# Side-chain substitutions in a minibinder against TusA

The target was TusA, a small bacterial sulfurtransferase. Its site combined a largely nonpolar helical patch, a loop bearing tyrosine and cysteine, and a neighboring acidic stretch. All structures and binding effects described here were predicted, not measured.

Target sequence: MQNNPEKNEIMYDDTLDCTGLYCPVPIFETRKKIDDMESGKILKLIADDPASEEDIGAWSKTTGNKLLKIEKDRDRFIFYIRKS

Starting 66-residue binder: SPQEAREAAAEIELRRLLRRAEAGDPDIERDYLAFIKRNPFKRPETPRQRRNQALRRAIFRIIEGL

Backbone model:
């Protein structure tokens, strides 16, 4: 079981809802949003493309933005990403 | 049907884009983004749609270095 703190939500500064969108669109929208954010700010990204967990993870590593947490909520993922 | 014909043509174009991506074509990112804009995508439900989504993802991962 992933570490899943039962009480604390991660604070976030902006949100992006990519439900219904499929690769590459969630990555493109995330890049656009992150580019407009200040360093250190946190994005809450919501996506339901099954590939998003792997692709967002790889994208964050190659771009240096920090993937802080992934939550699963029914049939969707919630990513918390800090702009480097 | 007209939809099936469009999806078949898209598959052909995607396979061509994939070969160009694998070859390091300097115009591939521009042309792939134009393809995505012309071919909006919804949840895949048929075998061809699933193949097309897989092709879209394969090309994207090459372009992004993933």
């Amino acid at each position: 079981m992933q570490n899943n703190p039962e009480k604390n939500e991660i604070m976030y500064d902006d949100t992006l809802d990519c439900t219904g969108l499929y690769c590459p669109v969630p990555i493109f929208e995330t890049r656009k949003k992150i580019d407009d954010m200040e360093s250190g700010k946190i994005l809450k990204l919501i996506a339901d493309d099954p590939a998003s967990e792997e692709d967002i993870g790889a994208w964050s590593k190659t771009t240096g933005n920090k993937l802080l947490k992934i939550e699963k909520d029914r049939d969707r993922f919630i990513f918390y990403i800090r702009k480097s | 049907s007209p939809q099936e014909a469009r999806e078949a043509a898209a598959e052909i174009e995607l396979r061509r884009l994939l070969r160009r991506a694998e070859a390091g074509d300097p115009d591939i990112e521009r042309d792939y983004l134009a393809f995505i804009k012309r071919n909006p995508f919804k949840r895949p439900e048929t075998p061809r749609q699933r193949r097309n989504q897989a092709l879209r993802r394969a090309i994207f991962r090459i372009i992004e270095g993933l």

Substitutions were always in the binder. Each variant was compared with the baseline, the best design up to that point, and was dropped unless noted.

## Arg43→Met/Leu66→Gln

Loop residue Arg43 hydrogen-bonded to target Tyr22, while terminal Leu66 lay against target Ala58 and Thr62. Predicted affinity was lower. No reliable pose emerged, so either change could have been responsible.

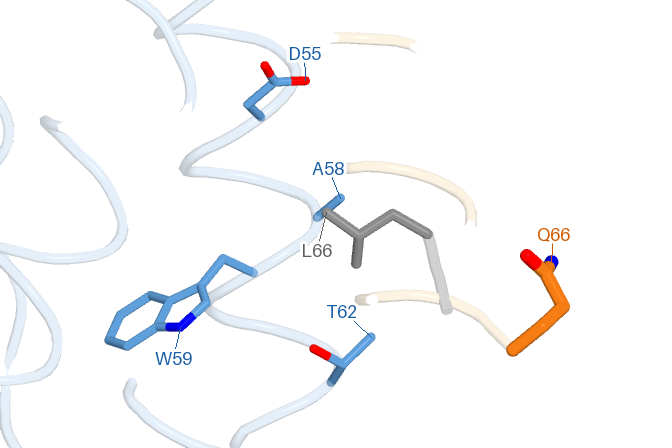
Leu66→Gln overlaid on the baseline pose near target Ala58 and Thr62, with the old side chain gray, the new one orange and target residues blue. Only one of the repeated predictions is pictured each time, with dashes for its possible hydrogen bonds; the text goes by what most predictions agree on, which may be fewer bonds.

## Tyr32→Glu/Glu64→Arg

Tyr32, in helix 2, touched target Pro24, and Glu64, in helix 3, formed a salt bridge with target Arg31. The predicted effect was negative. The pose was uncertain, but charge beside proline and repulsion between arginines were plausible costs.

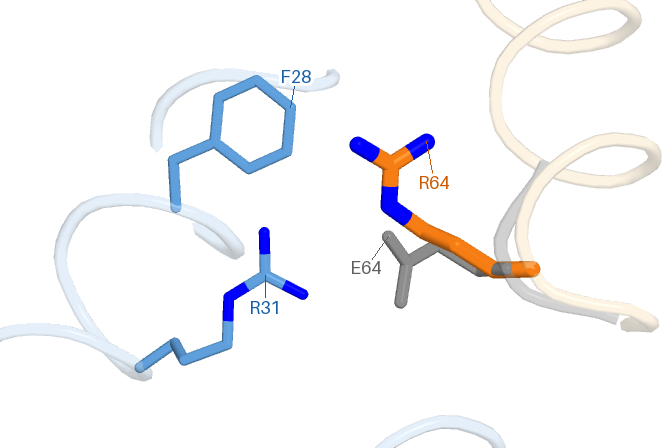
Glu64→Arg overlaid on the baseline pose near target Phe28 and Arg31.

## Ile28→Ala/Gln49→Gly/Gln53→Arg

Binder Ile28 and Gln49 had no consistent target contact, while Gln53 rested on target Tyr22. This variant had lower predicted affinity and no dependable pose. Glycine may have destabilized helix 3, though its effect was not isolated.

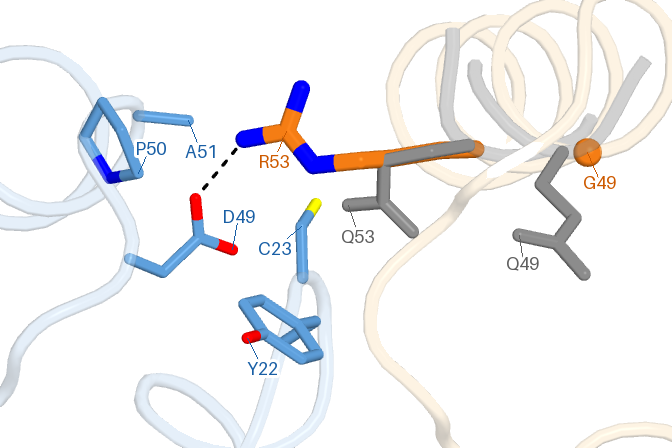
Gln53→Arg/Gln49→Gly with target Tyr22, Asp49 and Pro50.

## Lys42→Leu/Arg43→Met/Phe60→Tyr

Lys42 lacked a steady partner, Arg43 contacted target Tyr22, and Phe60 covered target Cys23, Pro24, Ile27 and Phe28. Together the substitutions had a negative predicted effect. The geometry was unresolved, but a hydroxyl may have suited that nonpolar patch poorly.

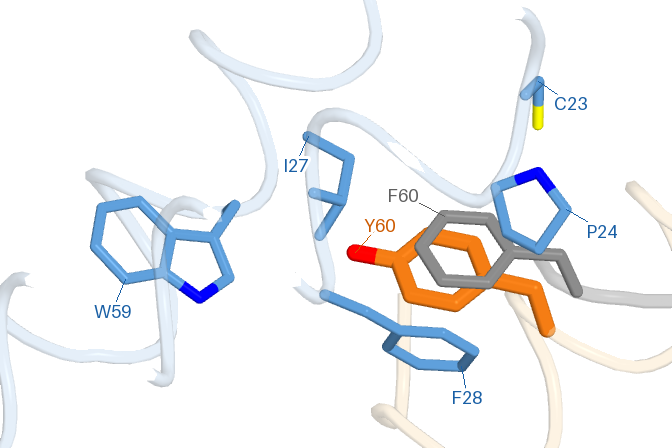
Phe60→Tyr with target Cys23, Pro24, Ile27 and Phe28.

## Ile36→Leu/Glu64→Met

Ile36, in helix 2, touched target Pro24, and Glu64 paired with target Arg31. Predicted affinity was essentially unchanged, so the baseline stayed. Both new side chains reached target Phe28, and binder Glu29 took over the salt bridge to Arg31, perhaps offsetting the loss of Glu64.

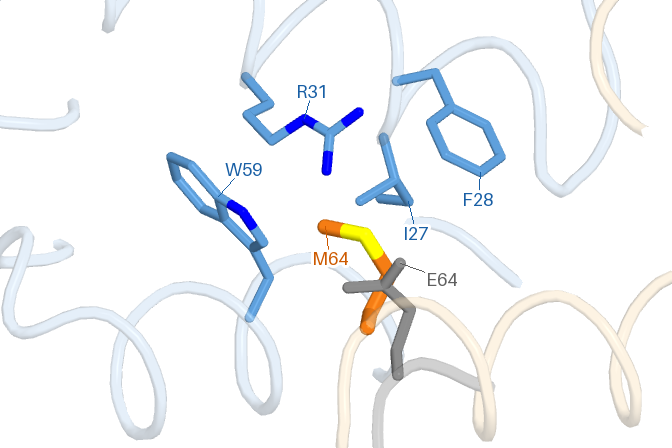
Glu64→Met with target Phe28 and Arg31.

## Arg57→Asn/Arg61→Asn

Both helix 3 arginines formed salt bridges with target Glu54 and Asp55. Replacing them lowered predicted affinity and left the pose in doubt. Short, neutral asparagines presumably could not complement the acidic stretch.

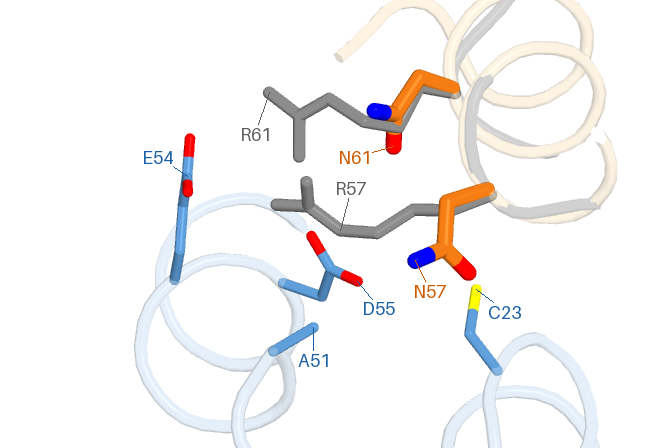
Arg57→Asn/Arg61→Asn overlaid on the baseline pose near target Glu54 and Asp55.

## Ile36→Gln/Leu66→Ala

Ile36 sat against target Pro24, and Leu66 against target Ala58 and Thr62. The predicted effect was negative. New contacts could not be assigned, but both changes removed nonpolar surface, which may have loosened the packing.

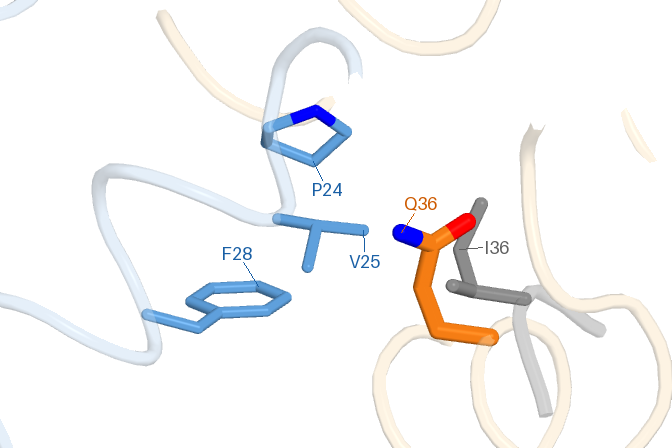
Ile36→Gln with target Pro24, Val25 and Phe28.

## Ile36→Leu/Pro44→Arg/Glu64→Pro

The original residues contacted target Pro24, Tyr22 and Arg31, respectively. Predicted affinity came out lower, with no trustworthy pose. Removing a loop proline and placing another in a helix could each have disturbed the backbone.

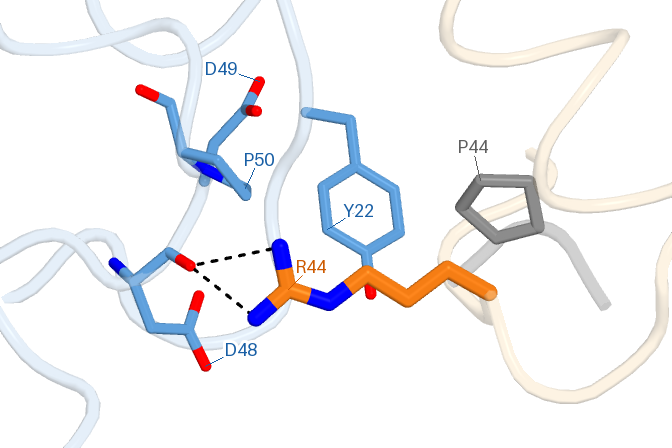
Pro44→Arg with target Tyr22, Asp48 and Asp49.

## Ile36→Thr/Phe60→Glu/Glu64→Asp

Ile36 and Phe60 shared the nonpolar patch around target Pro24, while Glu64 reached target Arg31. The combination had a negative predicted effect. No clear pose resulted, although burying a carboxylate at position 60 was a likely penalty.

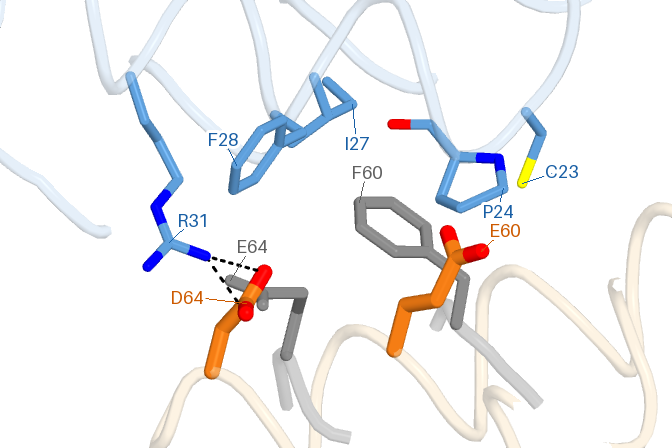
Phe60→Glu/Glu64→Asp with target Pro24, Ile27, Phe28 and Arg31.

## Pro2→Glu/Tyr32→Phe/Ile36→Leu

Pro2, in helix 1, made no lasting target contact, whereas Tyr32 and Ile36 both met target Pro24. Predicted affinity was lower. The interface changes were conservative, and without a reliable pose the result remained unexplained.

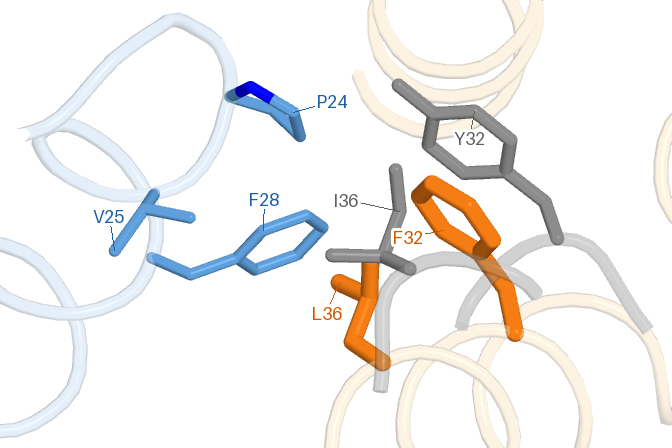
Tyr32→Phe/Ile36→Leu with target Pro24, Val25 and Phe28.

## Arg57→Trp/Leu66→Val

Arg57 lay along target Cys23 and Ala51 and paired with Glu54 and Asp55; Leu66 touched target Ala58 and Thr62. Here the predicted effect was negative and the placement uncertain. Tryptophan's bulk probably could not replace the lost charge pairing.

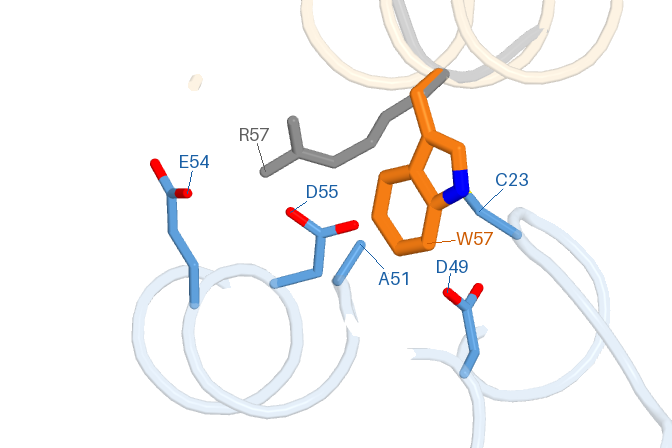
Arg57→Trp overlaid on the baseline pose near target Cys23, Glu54 and Asp55.

## Gln53→Tyr/Leu66→Arg

Gln53 rested on target Tyr22, and Leu66 on target Ala58 and Thr62. Predicted affinity was much higher, and this variant became the baseline.

Tyr53 kept the Tyr22 contact and added packing and a hydrogen bond with target Asp49. Arg66 formed salt bridges with target Glu54 and Asp55, while binder Arg61 lost its bridge to Asp55 and binder Glu29 gained one to target Arg31. A ring tipped with a hydroxyl plausibly suited the partly polar loops, but neither substitution was tested alone.

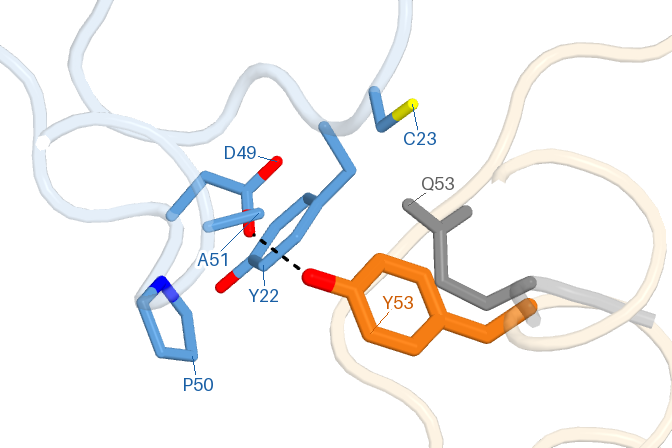
Gln53→Tyr with target Tyr22, Asp49 and Ala51.

## Lys42→Pro/Phe60→Leu/Arg66→Leu

Lys42 only grazed target Tyr22, Phe60 spanned the nonpolar patch and target Asp55, and Arg66 paired with target Glu54 and Asp55. The predicted effect was positive, and all three substitutions were carried forward.

Leu60 retained target Cys23, Pro24, Ile27 and Phe28, while Leu66 met target Ala58 and Trp59. Pro42 still hardly reached the target but may have stiffened its loop. The Arg66 salt bridges were apparently dispensable in this setting.

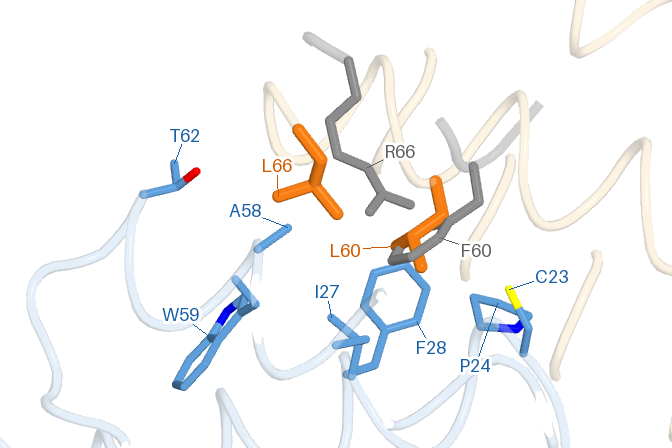
Phe60→Leu/Arg66→Leu with target Pro24, Ile27, Ala58 and Trp59.

## Tyr53→His/Arg56→Tyr

In this baseline, Tyr53 hydrogen-bonded to target Asp49 and the Ala51 backbone. Arg56 hydrogen-bonded to the target's Cys23 backbone and touched Pro24. Predicted affinity was far lower. His53 kept the Asp49 bond and Tyr56 the Pro24 contact, but both backbone hydrogen bonds vanished, a likely cause.

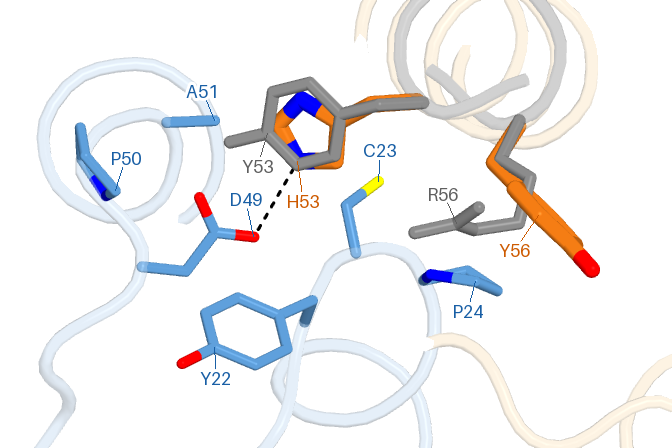
Tyr53→His/Arg56→Tyr with target Cys23, Pro24, Asp49 and Ala51.

## Arg56→Leu/Arg57→Tyr

Arg56 held the backbone of target Cys23, and Arg57 paired with target Glu54 and Asp55. The predicted effect was strongly negative, with no credible pose. Losing a backbone hydrogen bond and salt bridges together was probably too costly.

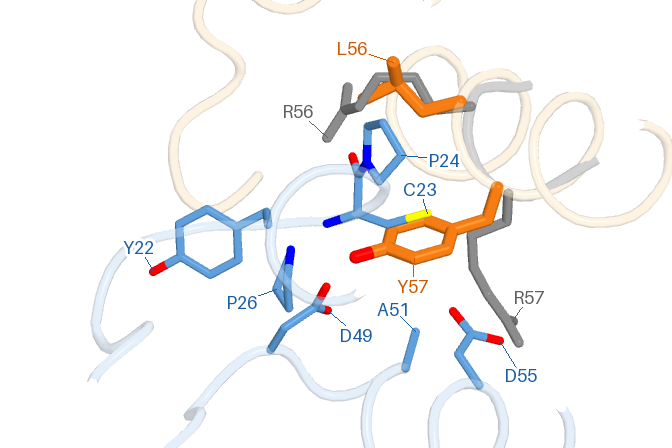
Arg56→Leu/Arg57→Tyr overlaid on the baseline pose near target Cys23, Pro24 and Asp55.

## Leu60→Tyr/Glu64→Ser

Leu60 occupied the nonpolar patch, while Glu64 touched target Ile27 and paired with Arg31. These changes lowered predicted affinity. Tyr60 traded target Cys23 for Asp55, and Ser64 made no stable contact, probably being too short to reach.

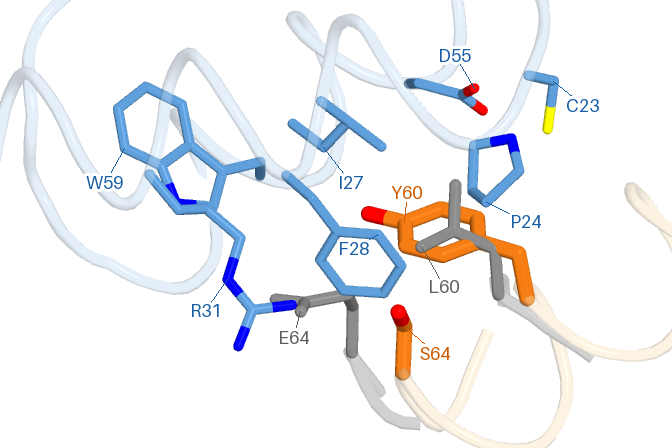
Leu60→Tyr/Glu64→Ser with target Cys23, Ile27, Arg31 and Asp55.

## Tyr32→Val/Ile36→Val

Tyr32 contacted target Pro24 and Phe28, and Ile36 only Pro24. Predicted affinity was higher, making this the new baseline.

Val32 kept Phe28, and Val36 touched target Val25 as well as Pro24. Binder Arg43 gained a hydrogen bond to the target's Asp48 backbone and contact with Pro50, although binder Leu60 lost Phe28. Smaller side chains on helix 2 may have let the binder settle closer to the target loops.

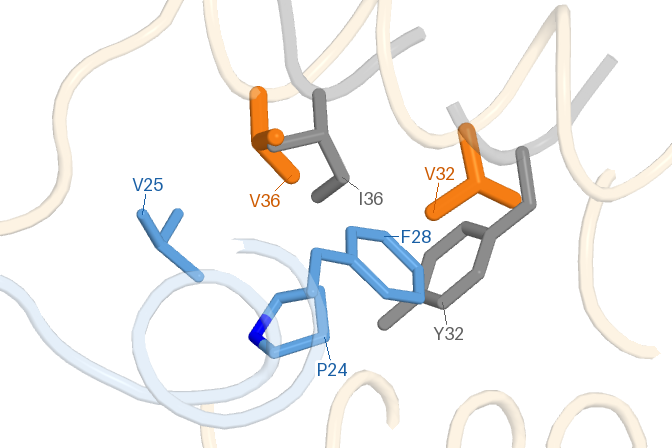
Tyr32→Val/Ile36→Val with target Pro24, Val25 and Phe28.

## Phe41→Glu/Arg56→Pro/Glu64→Phe

Phe41 brushed target Tyr22, Arg56 engaged target Cys23 and Pro24, and Glu64 met target Ile27 and Arg31. A large negative predicted effect followed, and the pose was unresolved. Proline could not supply arginine's hydrogen bond and may also have distorted helix 3.

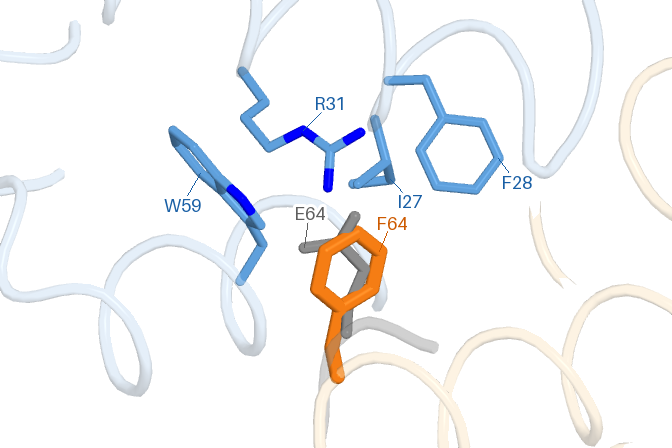
Glu64→Phe with target Ile27, Phe28 and Arg31.

## Glu29→Trp/Arg56→Val/Leu60→Phe

Glu29 paired with target Arg31, Arg56 bonded to the target's Cys23 backbone, and Leu60 touched target Cys23, Pro24, Ile27 and Asp55. Predicted affinity was much lower, with no dependable pose. Earlier baselines had accommodated Phe60, so the lost polar interactions seemed the likelier cause.

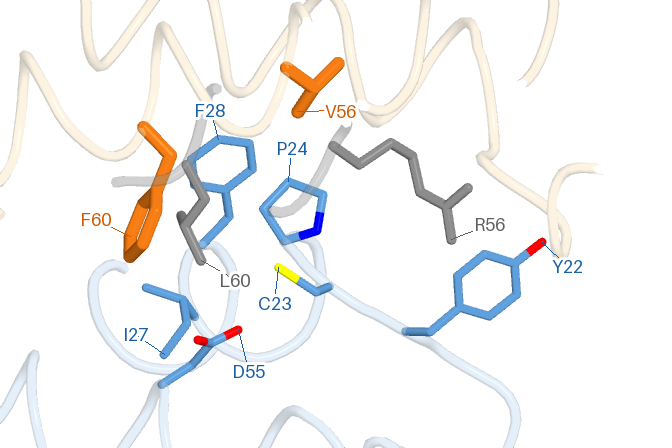
Arg56→Val/Leu60→Phe with target Cys23, Pro24 and Ile27.

## The final design and what the predictions favored

The best design carried Tyr32→Val/Ile36→Val/Lys42→Pro/Gln53→Tyr/Phe60→Leu, with position 66 back at leucine. Its predicted affinity was much higher than the starting design's, and its interface was modelled with confidence.

Final sequence: SPQEAREAAAEIELRRLLRRAEAGDPDIERDVLAFVKRNPFPRPETPRQRRNYALRRAILRIIEGL

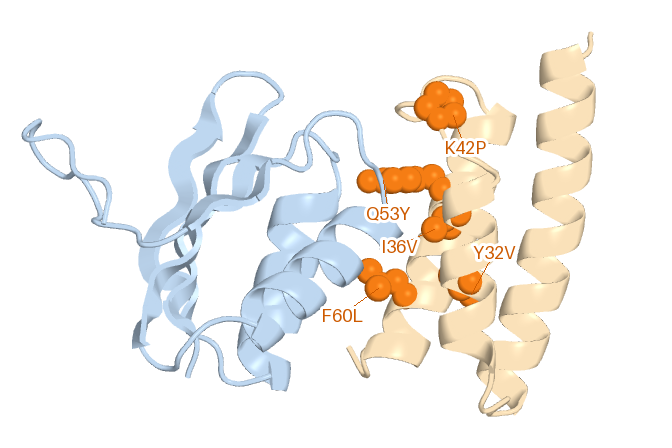
The final complex, with the target pale blue, the binder pale orange and side chains that differ from the start as orange spheres.

The predictions favored an interface carried mainly by helix 3. Binder Tyr53 hydrogen-bonded to target Asp49 and the Ala51 backbone, and Arg56 to the target's Cys23 backbone. Every variant replacing Arg56 fared far worse, though each carried other substitutions. Matching charges flanked this center, with binder Arg57 and Arg61 facing the acidic stretch, and Glu29 and Glu64 facing target Arg31.

Against the nonpolar patch, the predictions preferred aliphatic side chains: valines at binder positions 32 and 36 and leucine at 60, supported by Leu33 and Ile63. Binder Arg43 and Leu66 covered the edges. As far as combined substitutions could show, the predictions disfavored polar residues at 36 or 60, positive charge opposite target Arg31, proline or glycine in helix 3, and removal of that helix's interface arginines.